Mutating a minibinder against a helix-turn-helix protein

The target was a DNA-binding helix-turn-helix protein from [Clostridium] methylpentosum DSM 5476, and the binder was a 92-residue minibinder.

Target sequence: MMSADKTYLYGLGEKLKILREARHFSQAEVAKKLGIAPASMSAYENETKTPSLEVFAQLIAFYDVSADYLIGFSKDNLLKSLTTEQVDIIYRLIEHFKKENER

Starting binder sequence: SPRVTKRDLDAAERRIDAIPMSPESREIVREFLGLLREIAARAAAIYARLGSPEEIDEVVNLRILLRELFQLLPGVLAGSERRARRRARAAQ

The site spanned two regions of the target. One included Y10, E14, K15, I18 and E21 near the N-terminus, together with Y69 and F73. The other ran from L78 and L82 into the C-terminal helix, where hydrophobic I89, I90, L93, I94 and F97 lay among polar Q86, R92, H96 and E100. The starting binder covered these surfaces mainly with its second and third helices.

Every structure, contact and binding outcome described here was computed rather than measured. Each variant was made from the running best, initially the starting design, and compared with it.

1. The mutations P53R and V60L, both in binder helix 3, together left computed binding about the same. Binder P53 had grazed target Y69, and arginine made only glancing contacts with target D64, V65 and Y69. Leucine at position 60 lay against target E14, K15, I18 and F73, just as valine had, so its extra carbon reached no new partner. Neither mutation was kept.

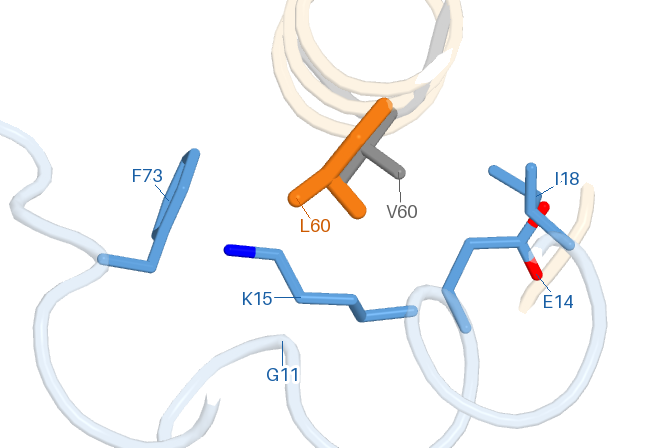
V60L is shown with the old side chain in gray, the new one in orange, and target G11, E14, K15, I18 and F73 in blue. Throughout, dashed lines are the polar contacts of just the one model drawn; only those that persist from model to model count as bonds in the text.

2. With N61R and I64M in helix 3, the variant was predicted to bind better and became the running best. Binder N61 had touched target F73, while the longer arginine also reached target L78 and K80, despite sharing the lysine's positive charge. Methionine kept isoleucine's contacts with target Y10 and G11 but lost E14, F73 and L78. Elsewhere, hydrogen bonds formed from binder E58 to target S81 and from the binder P53 backbone to target Y69. The added contacts may have outweighed the losses, but neither mutation could be credited alone.

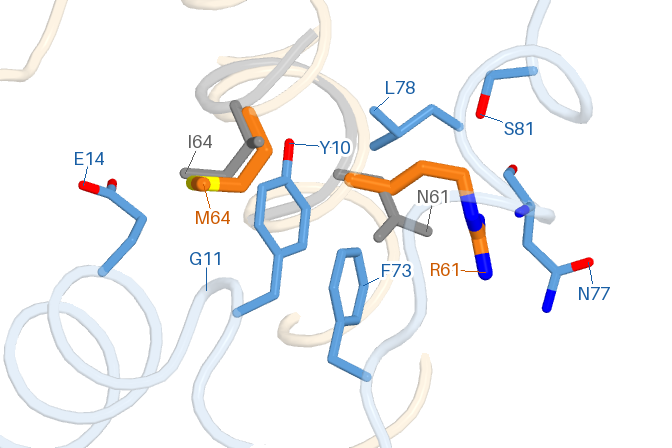
N61R and I64M are shown with target Y10, G11, E14, F73, N77, L78 and S81.

3. V60L on its own was predicted to diminish binding and was not kept. In the running best, valine touched target E14, K15 and F73, and leucine added target I18. Farther away, however, binder R3 lost its salt bridge to target E14, and binder P2 lost contact with target N46. The local packing did not explain the decline, though those distant losses may have contributed.

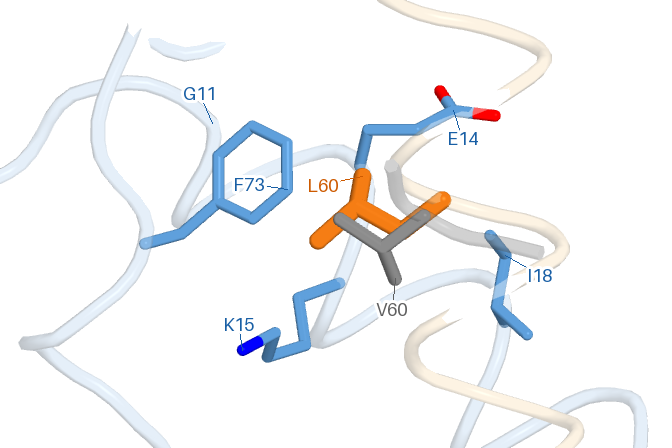
V60L is shown among target G11, E14, K15, I18 and F73.

4. Computed binding held steady with V76A in helix 3. Although smaller, alanine still reached target L93 and F97, and the binder backbone at positions 75 and 76 gained hydrogen bonds to target N101. Nearby packing shifted, and binder S25 lost its hydrogen bond to target E100. Gains and losses apparently balanced, and valine stayed.

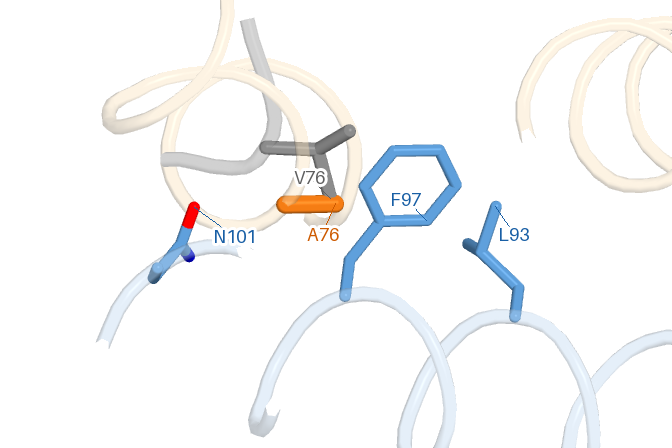
V76A is shown beside target L93, F97 and N101.

5. Pairing P2S in the N-terminal loop with S25H in helix 2 sent computed binding down. Serine at position 2 lost proline's contact with target N46. Binder S25 had hydrogen-bonded to target H96 and E100 and touched F97, whereas histidine lay against H96 and E100 and bonded only to H96. Binder V29 also lost target F97, and binder L72 lost target I94. The bulkier ring may have loosened this packing, but either mutation could have been responsible, and both were dropped.

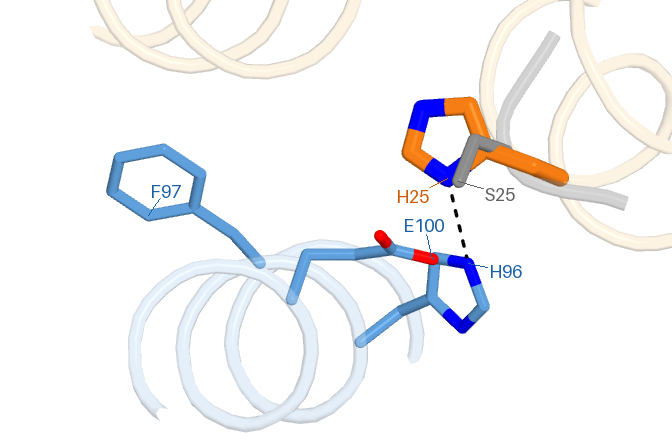
S25H is shown with target H96, F97 and E100.

6. P53R alone made little difference to predicted binding. Proline had rested against target Y69 and hydrogen-bonded to it through the backbone. Arginine kept the packing but bonded to the backbone of target D64 instead. This looked like an even trade, and proline remained.

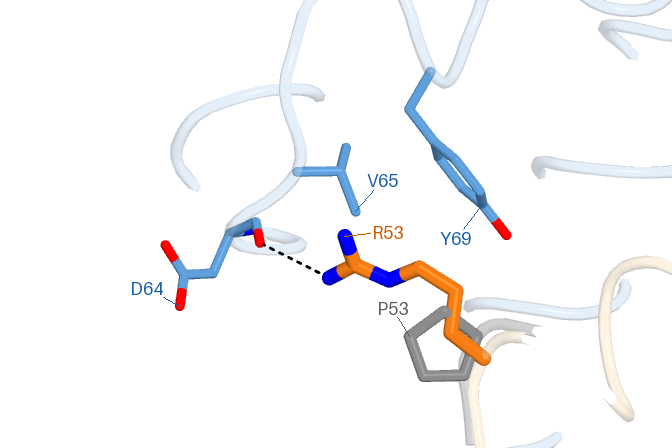
P53R is shown near target D64, V65 and Y69.

7. The E24Q variant, altered in helix 2, was predicted to bind about as well as the running best and was not adopted. Glutamine is close to glutamate in shape but uncharged, and both leaned on target H96. A few surrounding contacts shifted, but the negative charge itself appeared to matter little.

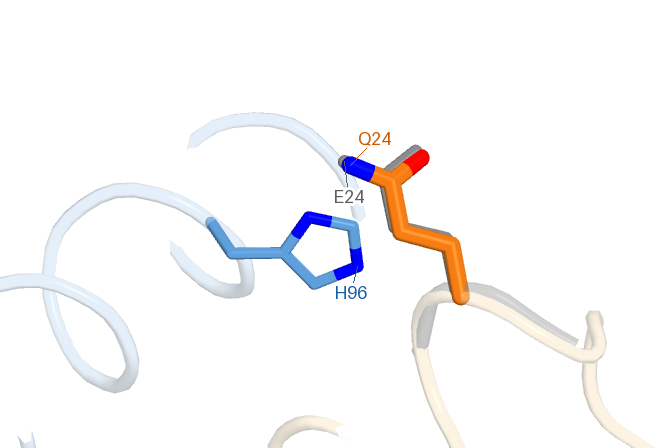
E24Q is shown next to target H96.

8. M64I and S80V, both in helix 3, gave a variant predicted to bind worse, so neither was kept. Isoleucine retained target Y10 and G11 and added L78, while valine settled against target F97, which serine had only brushed. Binder S25 lost its hydrogen bond to target E100, but that had also happened in neutral variants. The contacts thus offered no clear explanation, and the two mutations' effects could not be separated.

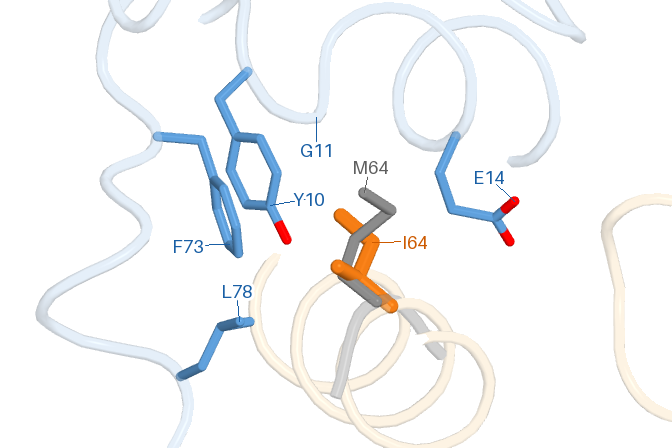
M64I is shown with target Y10, G11, E14, F73 and L78.

9. With E68L in helix 3, computed binding went down. Glutamate had lain against target Y10, hydrogen-bonded to it and formed a salt bridge with target K75. Leucine's side chain can make neither polar interaction, and it only skimmed target Y10 and L78. The lost bonds probably explained the decline, and glutamate stayed.

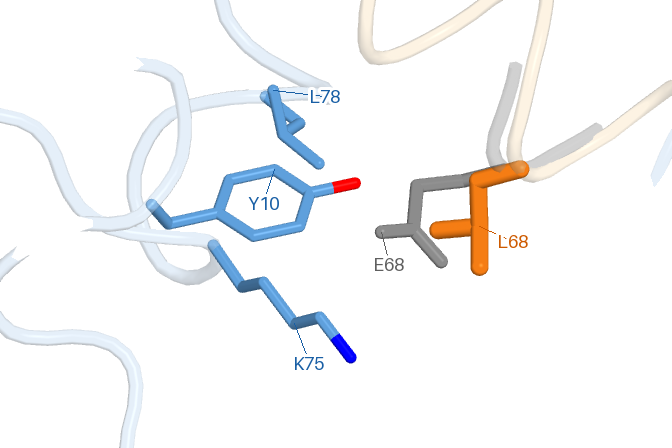
E68L is shown beside target Y10, K75 and L78.

10. Y47F in helix 2 was predicted to boost binding. Tyrosine had touched target E21 and hydrogen-bonded to it. Phenylalanine, lacking the hydroxyl, gave up that bond but lay against target I18 and A22 as well as E21. Covering this largely nonpolar patch was plausibly worth more than a hydrogen bond that water could also supply. Y47F joined N61R and I64M in the running best.

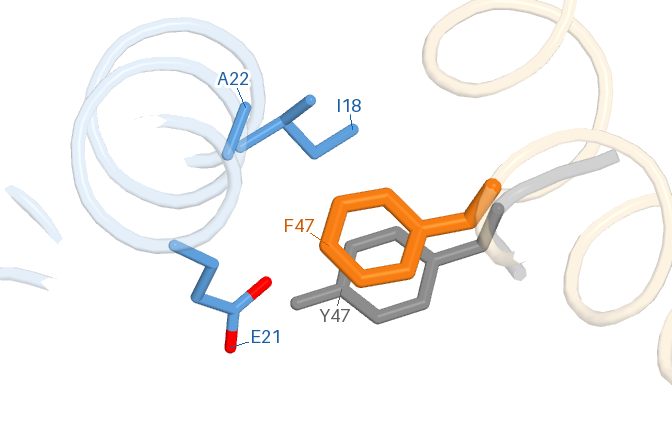
Y47F is shown with target I18, E21 and A22.

11. The variant combining E31T in helix 2 with L65Y in helix 3 was predicted to bind far worse. Threonine still touched target I89 but lost glutamate's salt bridge to target R92. Binder L65 had sat against target L78 and L82. Tyrosine left L82, contacted target L78, L79 and S81, and hydrogen-bonded to the nearby target backbone. Meanwhile binder R61 lost target F73 and L78, suggesting that the large ring disturbed its neighbors. Either mutation could have contributed, and both were discarded.

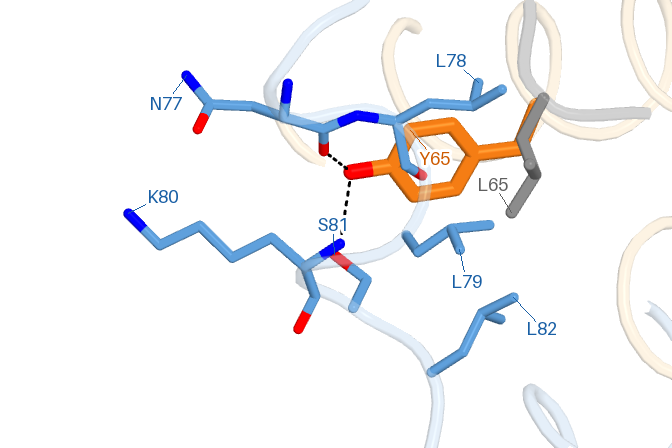
L65Y is shown along target N77, L78, L79, K80, S81 and L82.

12. L65F by itself drove computed binding sharply down and was not kept. Phenylalanine retained target L78 and L82 and added L79 and I90, while binder R61 stopped packing against target K80. These contacts did not account for so large a drop. Taken with the tyrosine variant, the result suggested that an aromatic ring fitted this space poorly, even when it touched more residues.

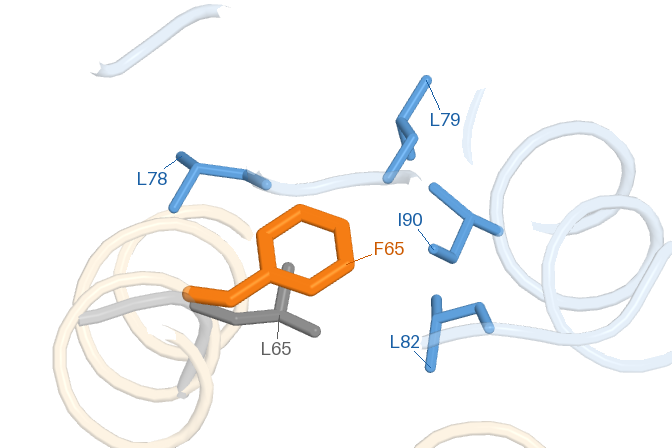
L65F is shown among target L78, L79, L82 and I90.

13. Together, E38Q in helix 2 and V60A in helix 3 were predicted to diminish binding. Glutamine preserved glutamate's hydrogen bond to target Q86. Valine had rested on target K15 and F73, but alanine scarcely reached these or target E14 and I18. Lost packing at position 60 seemed the likelier cause, though this pair alone could not establish it. Neither was retained.

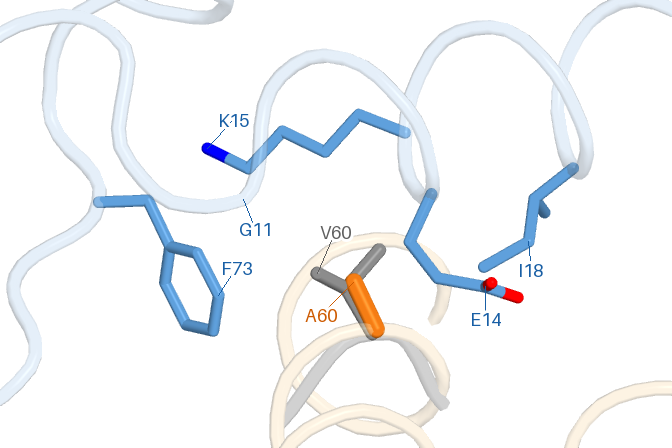
V60A is shown with target G11, E14, K15, I18 and F73.

14. After F47L in helix 2, computed binding went down steeply. Phenylalanine had covered target I18, E21 and A22, whereas leucine found no consistent partner on the target. Being hydrophobic was apparently insufficient here without the reach and broad face of a ring. Phenylalanine stayed.

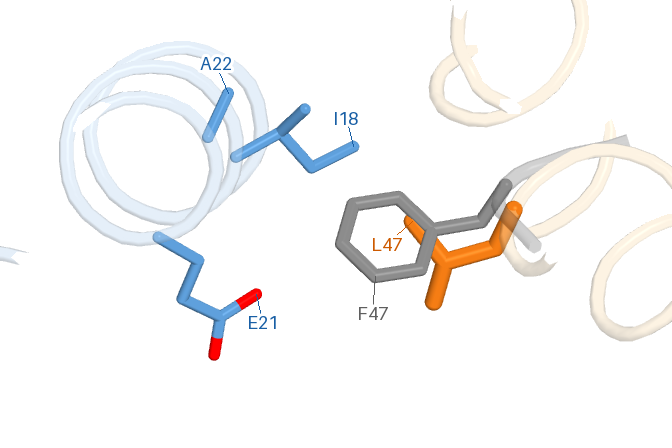
F47L is shown near target I18, E21 and A22.

15. The E68D variant was predicted to bind far worse and was set aside. Aspartate kept the negative charge and the hydrogen bond to target Y10, but this side chain, shorter by one methylene group, lost the salt bridge to target K75. Leucine had lost that bridge too, suggesting that binder position 68 needed both charge and length. The contacts did not show why aspartate's drop was so large.

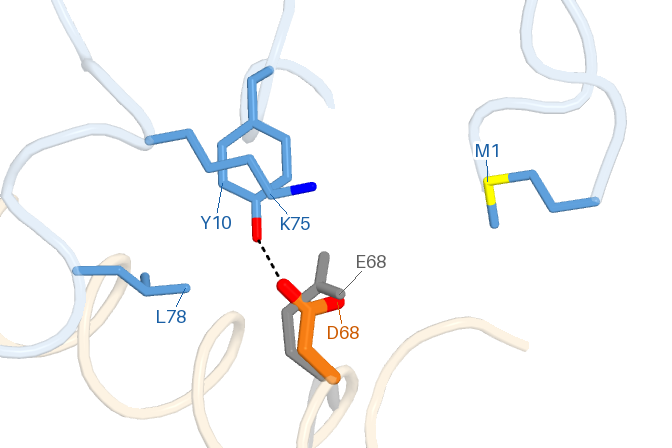
E68D is shown with target M1, Y10, K75 and L78.

16. E31Q in helix 2 and R83Q in helix 3 left predicted binding essentially unchanged. Binder Q31 replaced the salt bridge to target R92 with a hydrogen bond and lost contact with target I89. Binder Q83 exchanged a salt bridge to target E100 and a hydrogen bond to target N101 for a bond to the E100 backbone. Neutral polar contacts seemed able to stand in for these charge pairs, but neither mutation was carried forward.

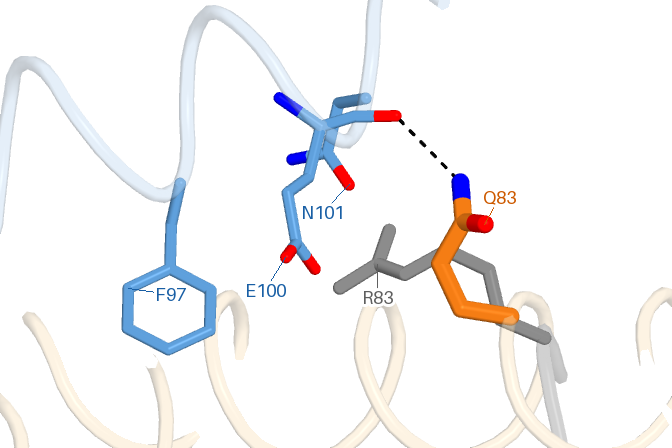
R83Q is shown beside target F97, E100 and N101.

17. P53R, now in the design carrying F47, again produced no real change in computed binding. Arginine lay against target Y69, which proline only grazed in this design, but binder D57 lost its salt bridge to target K15. The effects may have cancelled, and proline was retained.

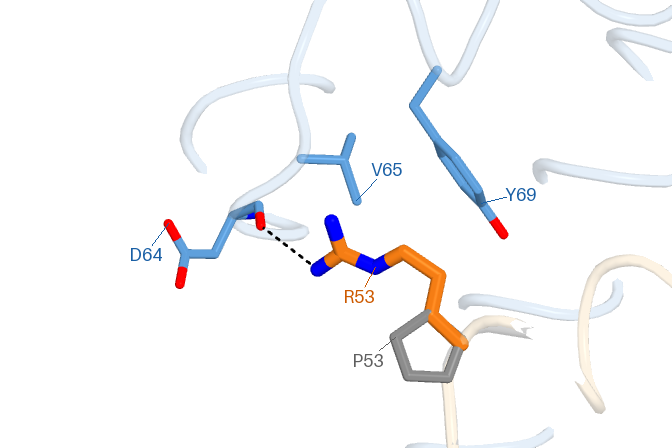
P53R is shown with target D64, V65 and Y69.

18. With V60A alone, the binder was predicted to bind worse, and the mutation was dropped. Valine's packing against target K15 and F73 again gave way to faint contacts. The earlier decline therefore did not require E38Q, and a single methyl group probably left this space underfilled.

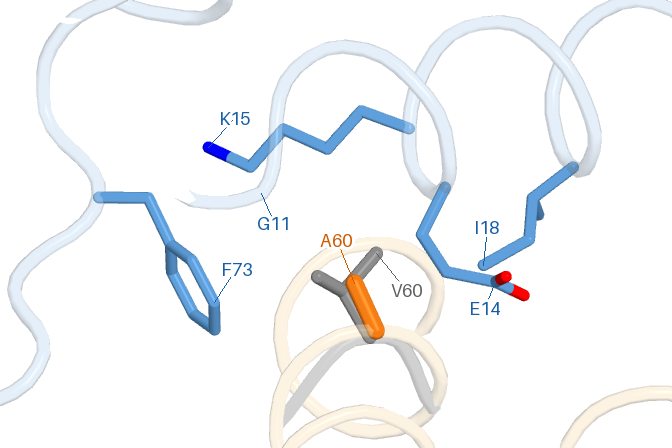
V60A is shown among target G11, E14, K15, I18 and F73.

19. V60L, now in the design carrying F47, was predicted to boost binding and was kept. Since Y47F, valine had touched only target K15 and F73. Leucine also reached target E14 and I18, and binder V76 regained target L93, although binder R63 lost its salt bridge to target E14. Leucine had the same partners in variants 1 and 3, so its contacts alone did not explain the differing outcomes. Only Y47F separated this variant from variant 3, and one possibility is that F47 and L60 packed favorably together around target I18.

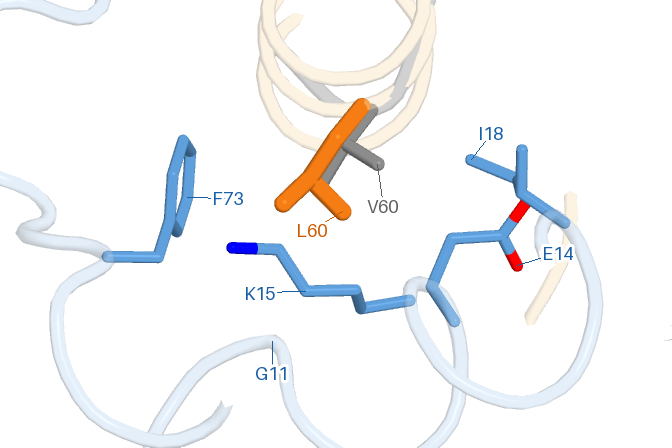
V60L is shown with target G11, E14, K15, I18 and F73.

Variant 19 was the best design overall, carrying Y47F, V60L, N61R and I64M. It was predicted to bind far better than the starting design, and its interface was modelled with confidence.

Final binder sequence: SPRVTKRDLDAAERRIDAIPMSPESREIVREFLGLLREIAARAAAIFARLGSPEEIDEVLRLRMLLRELFQLLPGVLAGSERRARRRARAAQ

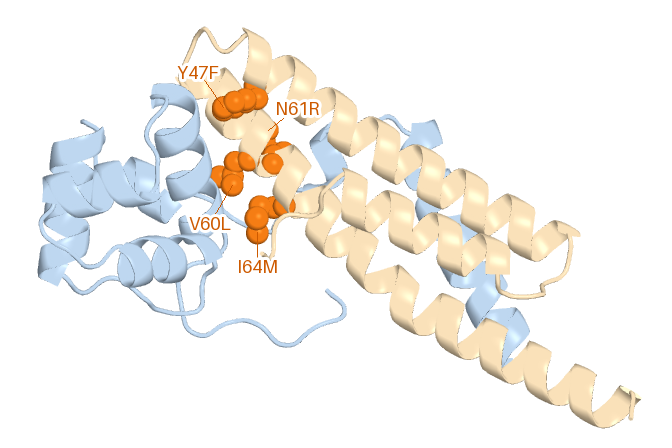
The whole final complex is shown with the target in pale blue, the binder in pale orange and the side chains that differ from the start as orange spheres.

Against this target, the predictions favored side chains closely matched in size and shape to each patch. Binder position 47 did best with phenylalanine over target I18, E21 and A22. Position 60 called for an aliphatic side chain larger than alanine against target K15 and F73, with leucine preferred to valine only once F47 was present. Position 65 favored leucine against target L78 and L82, and position 68 favored glutamate, which reached both target Y10 and K75. Binder R61 and M64 were favored as a pair around target F73.

Along the target's C-terminal helix, binder I28, V29, F32, L35, L69, L72 and V76 supplied the hydrophobic contacts, although only V76 was varied, and it tolerated alanine. Binder positions 24, 31 and 83 accepted glutamine, and position 53 accepted arginine, without predicted gain. The predictions argued against aromatic rings at binder position 65, leucine at 47, alanine at 60, and a shorter acid or a nonpolar residue at 68. They also disfavored P2S with S25H and M64I with S80V, though only as pairs.